Engineer: The target is a bacterial TerB family tellurite resistance protein.

Target sequence: MPPLSELGKFKRLAELFVLAMKVNLTITHEQHQMAIYCLTEYGLSEHQAESFLNSGFEKLERGLIRNPELVMQAVADAFRPRDHGYILSQIQAILETQPITEEVQKFFDRCCEYLYHEM

Starting binder: SPKEQWKFWRELYQALRKEAPELLKNPEEGRKKAVKMGRERGLKDFTEEEAKRRLERLARVLGR

Modelled complex:
Amino acid sequence: MPPLSELGKFKRLAELFVLAMKVNLTITHEQHQMAIYCLTEYGLSEHQAESFLNSGFEKLERGLIRNPELVMQAVADAFRPRDHGYILSQIQAILETQPITEEVQKFFDRCCEYLYHEM
Amino acid sequence: SPKEQWKFWRELYQALRKEAPELLKNPEEGRKKAVKMGRERGLKDFTEEEAKRRLERLARVLGR
Repeated sequence: MPPLSELGKFKRLAELFVLAMKVNLTITHEQHQMAIYCLTEYGLSEHQAESFLNSGFEKLERGLIRNPELVMQAVADAFRPRDHGYILSQIQAILETQPITEEVQKFFDRCCEYLYHEM
Repeated sequence: SPKEQWKFWRELYQALRKEAPELLKNPEEGRKKAVKMGRERGLKDFTEEEAKRRLERLARVLGR
């Protein structure tokens, strides 16, 4: 279980995963399950992960996520640079459940602008 | 880099998904085969630990 003081960063990560799931406008069961599992890799329960994703989806539905890049920046700020590569692999896992469209490629490239650090 | 390896990861996912029933039957052998599949597709640094993680994700998303 992650500490209560860190739940805010996982809520921001869930928002980013919601954006990844919505890139092609349709969310499949497989994609949704992948996003849930990726959040549980940090020690969240499945119920917590689902709750965070639902909250992110509600924000998107209400137009409260106006700029996806602000979410990418918030995740980059909330997680240590050494964690960014792992987050990119999780975004990759969510996106690769569906065919690689031009929109999928653009979304991933944008995530890399905030989360990839060449050493 | 993740950007340059994106196509190889997508190809690996599709290959693992296609063979998931066999790969998930015996986790130890499945991980070793998954490593081989990734390396054959150009992921030279693909490890058993990464293969384990990807197979665990697959088991979840396919309902086993």

Analyst: All structures and binding outcomes here are computed predictions, not measurements.

Engineer: Should the binder change K3R go into affinity maturation?

Analyst: It is optional; predicted binding seems unaffected, so the starting design remains our baseline. Lys3, in the binder's first helix, rests against target Asp109 and Cys112. Arginine keeps the positive charge, but its placement is too uncertain to describe.

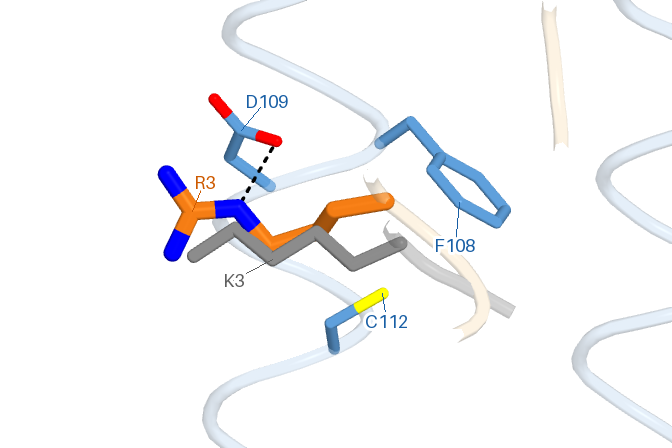
K3R near target Phe108, Asp109 and Cys112, with the old side chain gray, the new one orange and target residues blue. The close-ups each come from a single predicted structure, whose polar contacts are dashed; the text counts only contacts that most of the models share.

Engineer: Does R10T bind more tightly or more loosely than the baseline?

Analyst: Neither; it is predicted to bind about as well and is not adopted. In helix 1, binder Arg10 hydrogen-bonds to the target backbone at Glu96 and Gln98 and touches Ile100. Threonine keeps only the Ile100 contact, suggesting those bonds are dispensable.

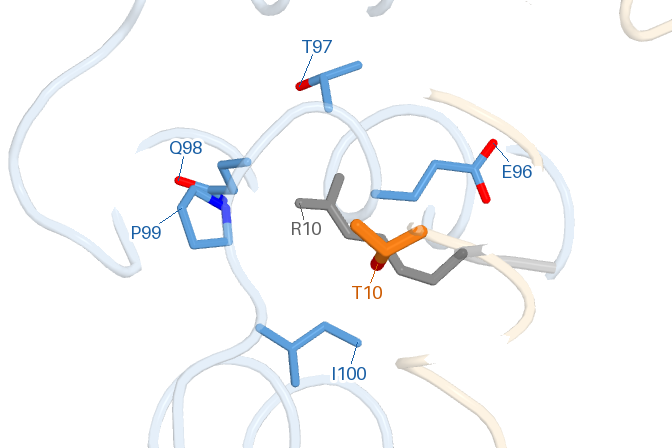
R10T beside target Glu96, Gln98 and Ile100.

Engineer: Is R53W predicted to be the better binder?

Analyst: No, it is predicted worse, so Arg53 stays. This residue in binder helix 3 lies against target Tyr86. Tryptophan cannot be placed reliably, which leaves the loss unexplained.

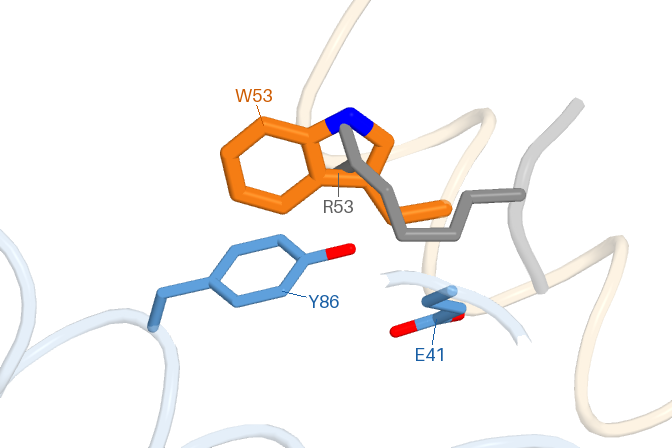
R53W with target Glu41 and Tyr86.

Engineer: Should L62F go forward?

Analyst: It is optional; modelled binding hardly moves, and the baseline stands. Leu62, in binder helix 3, only grazes target Glu30. The larger phenylalanine reaches target Glu30 and Thr97, but binder Tyr13 loses its hydrogen bond to the former and its contact with the latter, so gains and losses may cancel.

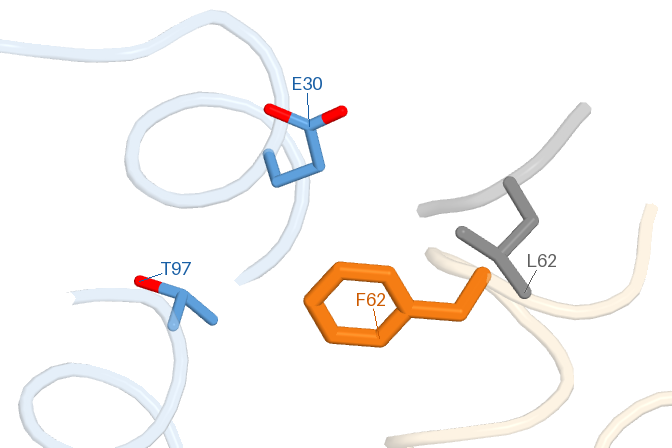
L62F near target Glu30 and Thr97.

Engineer: Does W6L tighten or loosen binding?

Analyst: It is predicted to bind far more tightly and becomes the baseline. Trp6, in binder helix 1, sits among target Gln92, Leu95, Ile100, Val104, Gln105 and Phe108. Leucine keeps all but Leu95 and Val104.

Nearby, binder Lys3 gains a backbone hydrogen bond with target Gln105, binder Trp9 bonds to target Gln92, and binder Arg10 reaches target Pro99, although binder Ser1 leaves target Tyr116. A smaller hydrophobic side chain may let the whole helix settle better on this largely nonpolar patch.

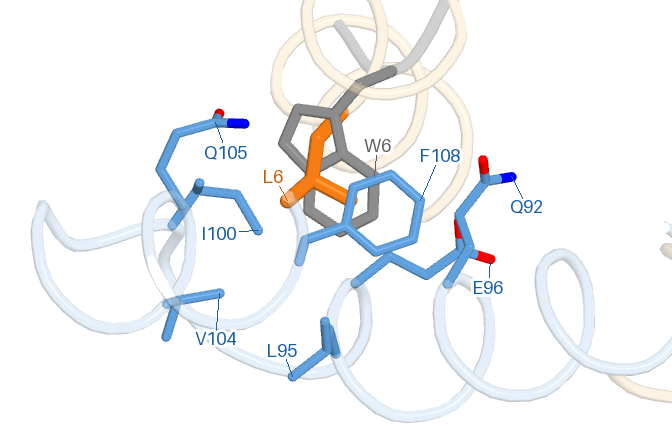
W6L among target Gln92, Leu95, Ile100, Val104, Gln105 and Phe108.

Engineer: Is K3R together with R60Y predicted to be better?

Analyst: Yes, predicted better, and both join the baseline. In binder helix 3, Arg60 touches target Tyr37 and forms a salt bridge with Glu46. Tyrosine keeps both partners, now hydrogen-bonding to Glu46, and adds target Gln33. Binder Arg64 takes up the salt bridge, while binder Arg3 only brushes target Asp109 and Cys112, without lysine's backbone bond to Gln105. The earlier neutral result for K3R points toward R60Y, though that came from a different baseline.

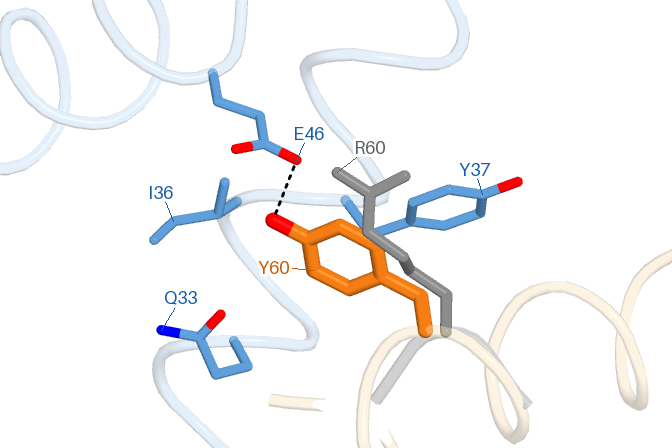
R60Y beside target Gln33, Tyr37 and Glu46.

Engineer: Does R10Q belong in affinity maturation?

Analyst: It is optional; computed binding seems unchanged, so binder Arg10 remains. Glutamine still touches target Glu96 and Ile100 but gives up arginine's hydrogen bonds to the target backbone. As with threonine, that appears to cost little.

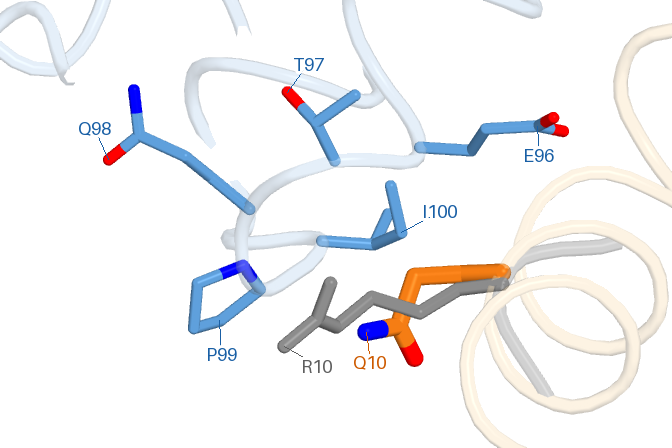
R10Q alongside target residues Glu96 through Ile100.

Engineer: Is E56K tighter or looser than the baseline?

Analyst: Tighter, by prediction, and it is carried forward. Glutamate and lysine at this position in binder helix 3 both just skim target Tyr37, so direct contacts do not explain the gain. A positive charge may suit a target surface bearing Glu41 and Glu46 better than a negative one, since charges interact without touching.

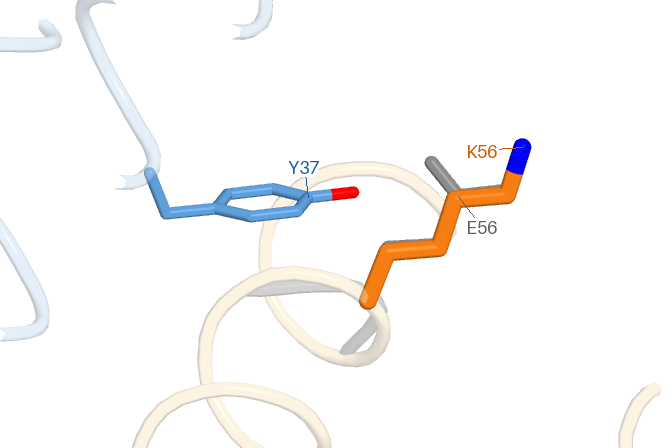
E56K next to target Tyr37.

Engineer: Is K56W predicted to improve on that?

Analyst: No, it is predicted far worse, and binder Lys56 stays. Lysine has only a glancing contact with target Tyr37, and tryptophan has no dependable modelled position. Lost charge or added bulk could be responsible, but the contacts cannot say.

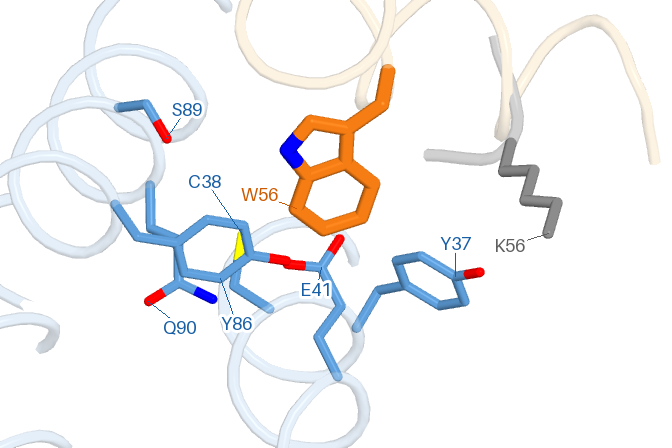
K56W laid onto the earlier design's pose, with target Tyr37, Glu41 and Tyr86 among the residues drawn.

Engineer: Should K7I and K56V go forward together?

Analyst: No; they seem to undermine predicted binding. Ile7, in binder helix 1, touches target Ile100 as lysine did, and binder Val56 makes fuller contact with target Tyr37. However, binder Arg3 and Leu6 lose interactions with target Gln105. Each change removes a positive charge, which may matter, but this round cannot separate them.

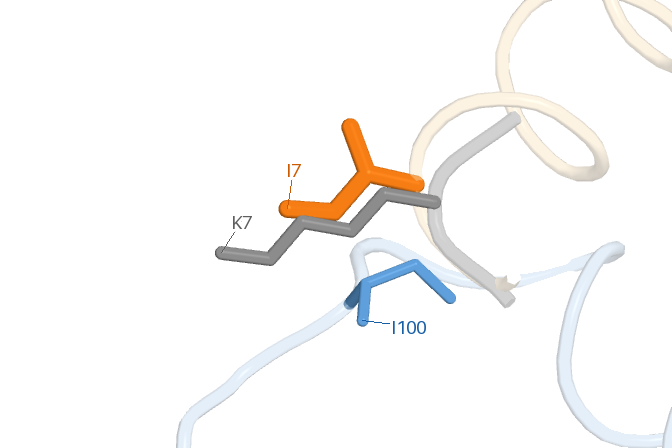
K7I beside target Ile100.

Engineer: Does W9R with N26D bind more tightly or more loosely?

Analyst: Neither; the pair is expected to bind about as well and is left out. In binder helix 1, Arg9 keeps tryptophan's contact with target Gln92 but not its hydrogen bond, while binder Pro2 gains a backbone bond to that residue, perhaps compensating. Binder position 26 lies in a loop and has no lasting target contact either way.

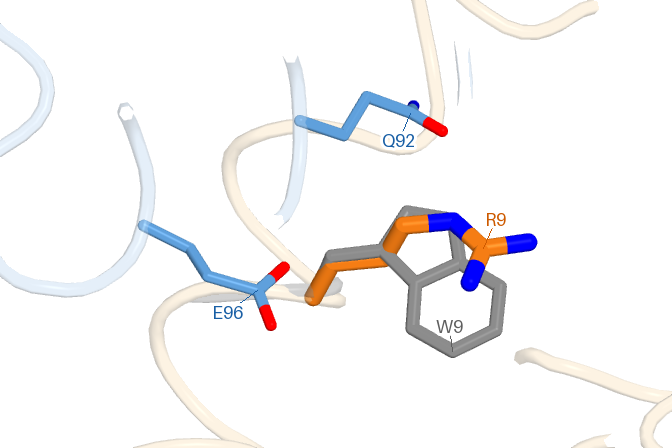
W9R near target Gln92 and Glu96.

Engineer: Is W9Y plus Y60K predicted to be the better binder?

Analyst: No, predicted far worse, so neither is kept. Binder Tyr9 touches target Gln92 without tryptophan's hydrogen bond. Binder Lys60 keeps target Tyr37 and forms a salt bridge with Glu46, but loses Gln33. A charge pair may be a poor substitute for the broad tyrosine ring, although either change could contribute.

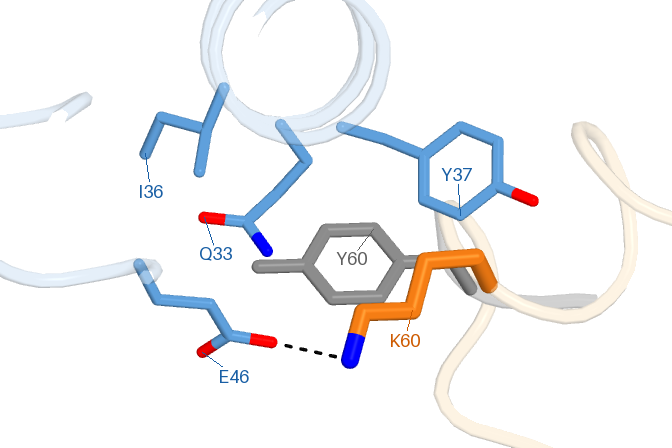
Y60K with target Gln33, Tyr37 and Glu46.

Engineer: Should L6N be included?

Analyst: No; it is predicted to weaken binding. Binder Asn6 hydrogen-bonds to target Gln92 and Gln105 and still touches Phe108, but both it and binder Lys7 lose target Ile100. A polar amide must shed water to enter this patch, and the new bonds probably do not repay that cost and the lost hydrophobic contact.

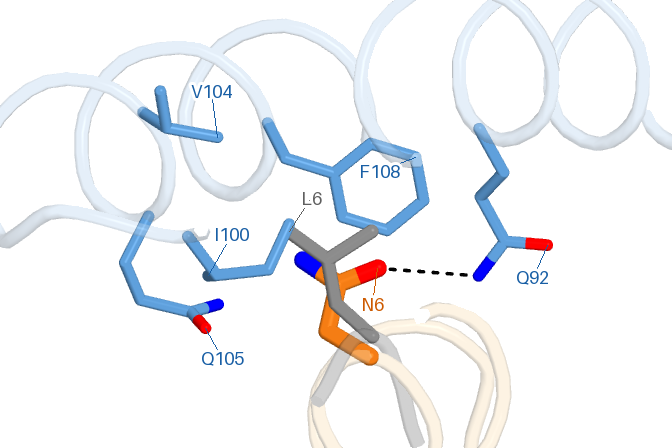
L6N among target Gln92, Ile100, Gln105 and Phe108.

Engineer: Do K56N and Y60V together tighten or loosen binding?

Analyst: They loosen it greatly in the prediction, and the baseline stands. Binder Asn56 grazes target Tyr37 as lysine did, but lacks the charge. The short binder Val60 retains only target Tyr37, losing Gln33 and the hydrogen bond to Glu46. Both losses are plausible causes, and their shares are unknown.

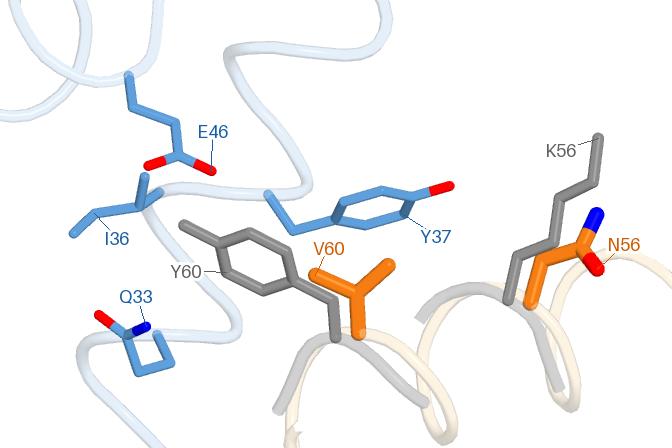
Y60V and K56N near target Gln33, Tyr37 and Glu46.

Engineer: Is Y13P with E50R predicted to bind better?

Analyst: No, predicted far worse, and both are dropped. Tyr13, in binder helix 1, hydrogen-bonds to target Glu30 and lies against Glu96 and Thr97. Proline keeps only Glu96, and binder Leu6 and Lys7 lose target Ile100, as might happen if proline distorts the helix. In binder helix 3, Arg50 loses glutamate's faint contact with target Ser89. Proline is the likelier cause, but it is not tested alone.

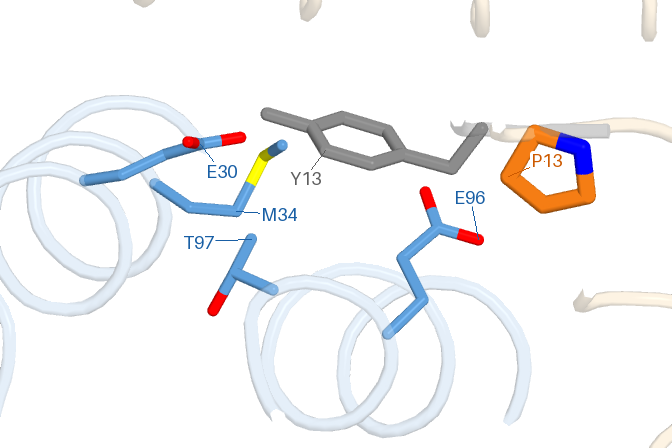
Y13P beside target Glu30, Glu96 and Thr97.

Engineer: Should R10K and Y13F go into affinity maturation?

Analyst: No; together they seem to reduce modelled binding. Binder Lys10 bonds to the target backbone at Gln98 instead of Glu96 and Thr97. Binder Phe13 keeps target Glu96 and Thr97 but, lacking the hydroxyl, loses Glu30. Binder Pro2 also leaves target Phe108 and Tyr116. Since position 10 tolerates other polar residues, the missing hydroxyl is a reasonable but unproven explanation.

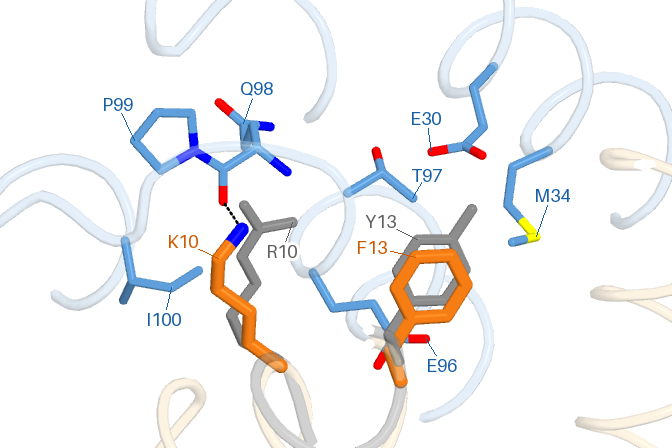
R10K and Y13F with target Glu30, Glu96, Thr97, Gln98 and Ile100.

Engineer: Does D45N bind more tightly or more loosely?

Analyst: Neither; predicted binding is about the same, and the baseline is unchanged. This binder loop position makes no persistent target contact as either aspartate or asparagine.

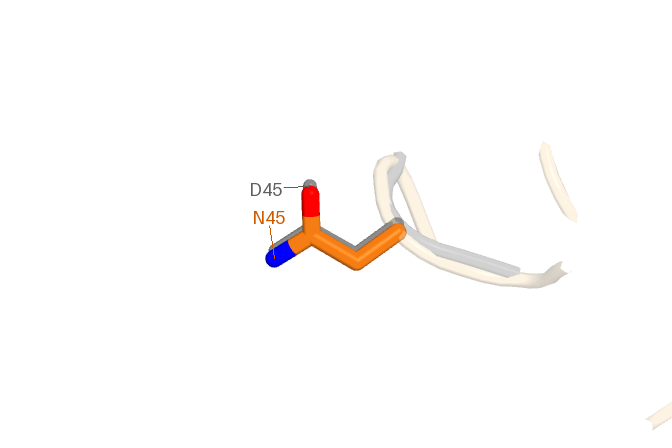
D45N, with no target residue close enough to be drawn.

Engineer: Is R10F with Y13S predicted to beat the baseline?

Analyst: No, it is predicted far worse and is set aside. Binder Phe10 trades arginine's backbone bonds for contacts with target Gln92, Leu95 and Val104, keeping Ile100. Binder Ser13 hydrogen-bonds to target Glu96 but loses Glu30 and Thr97. Binder Pro2 and Arg3 lose contacts too, so the pair may shift how helix 1 sits.

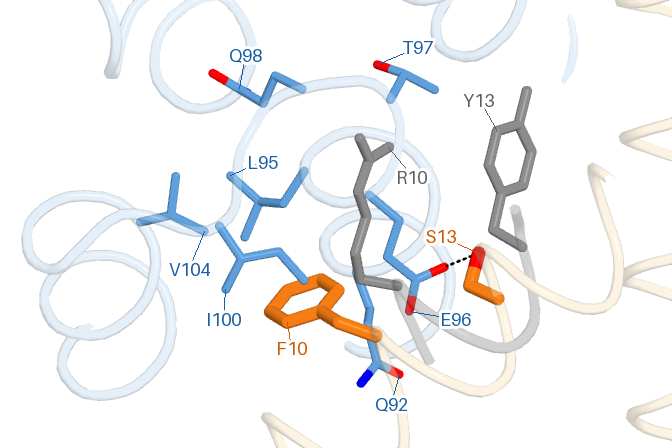
R10F and Y13S near target Gln92, Leu95, Glu96, Ile100 and Val104.

Engineer: Should W9R go forward on its own?

Analyst: It is optional; predicted binding seems unaffected, so binder Trp9 stays. Arginine keeps the hydrogen bond to target Gln92 and adds one to the Ser89 backbone, plus a salt bridge with Glu96. These extra polar contacts may only offset the cost of dehydrating and ordering a flexible side chain.

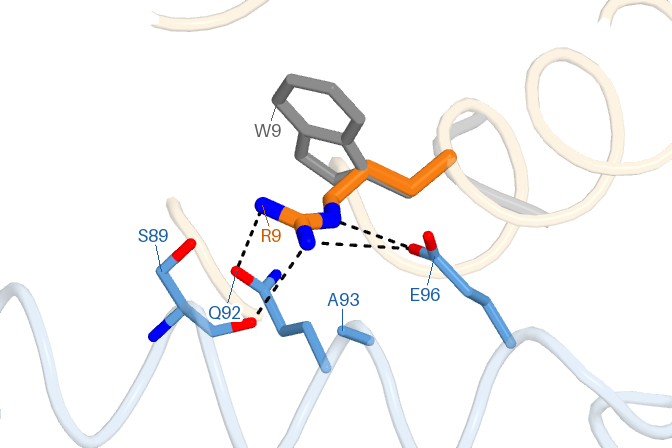
W9R with target Ser89, Gln92, Ala93 and Glu96.

Engineer: Which design is best overall?

Analyst: The one carrying K3R, W6L, E56K and R60Y. It is predicted to bind far better than the start, with a confidently modelled interface.

Final binder: SPREQLKFWRELYQALRKEAPELLKNPEEGRKKAVKMGRERGLKDFTEEEAKRRLKRLAYVLGR

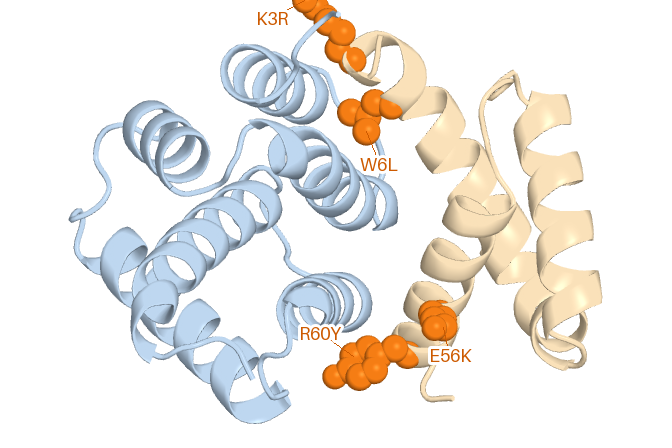
The whole final complex, with the target pale blue, the binder pale orange and side chains that differ from the start as orange spheres.

Engineer: What does this target want from a binder?

Analyst: On binder helix 1, the predictions favor a medium-sized hydrophobic residue at position 6, facing target Ile100 and Phe108: leucine outdoes both tryptophan and asparagine. They also favor keeping binder Tyr13, which spans target Glu30, Glu96 and Thr97. Binder positions 3, 9 and 10 tolerate the single changes tried.

On binder helix 3, they favor Arg53 by target Tyr86, a positive lysine at position 56, and Tyr60 against target Gln33, Tyr37 and Glu46. The evidence for both binder tyrosines comes from paired changes. Binder Arg17, Arg54 and Arg57 form modelled salt bridges with target Glu30, Glu96 and Glu41, respectively, though their importance is untested.

The predictions argue against tryptophan at binder positions 6, 53 and 56, against proline in the middle of helix 1, and against trading well-fitted nonpolar contact for extra hydrogen bonds.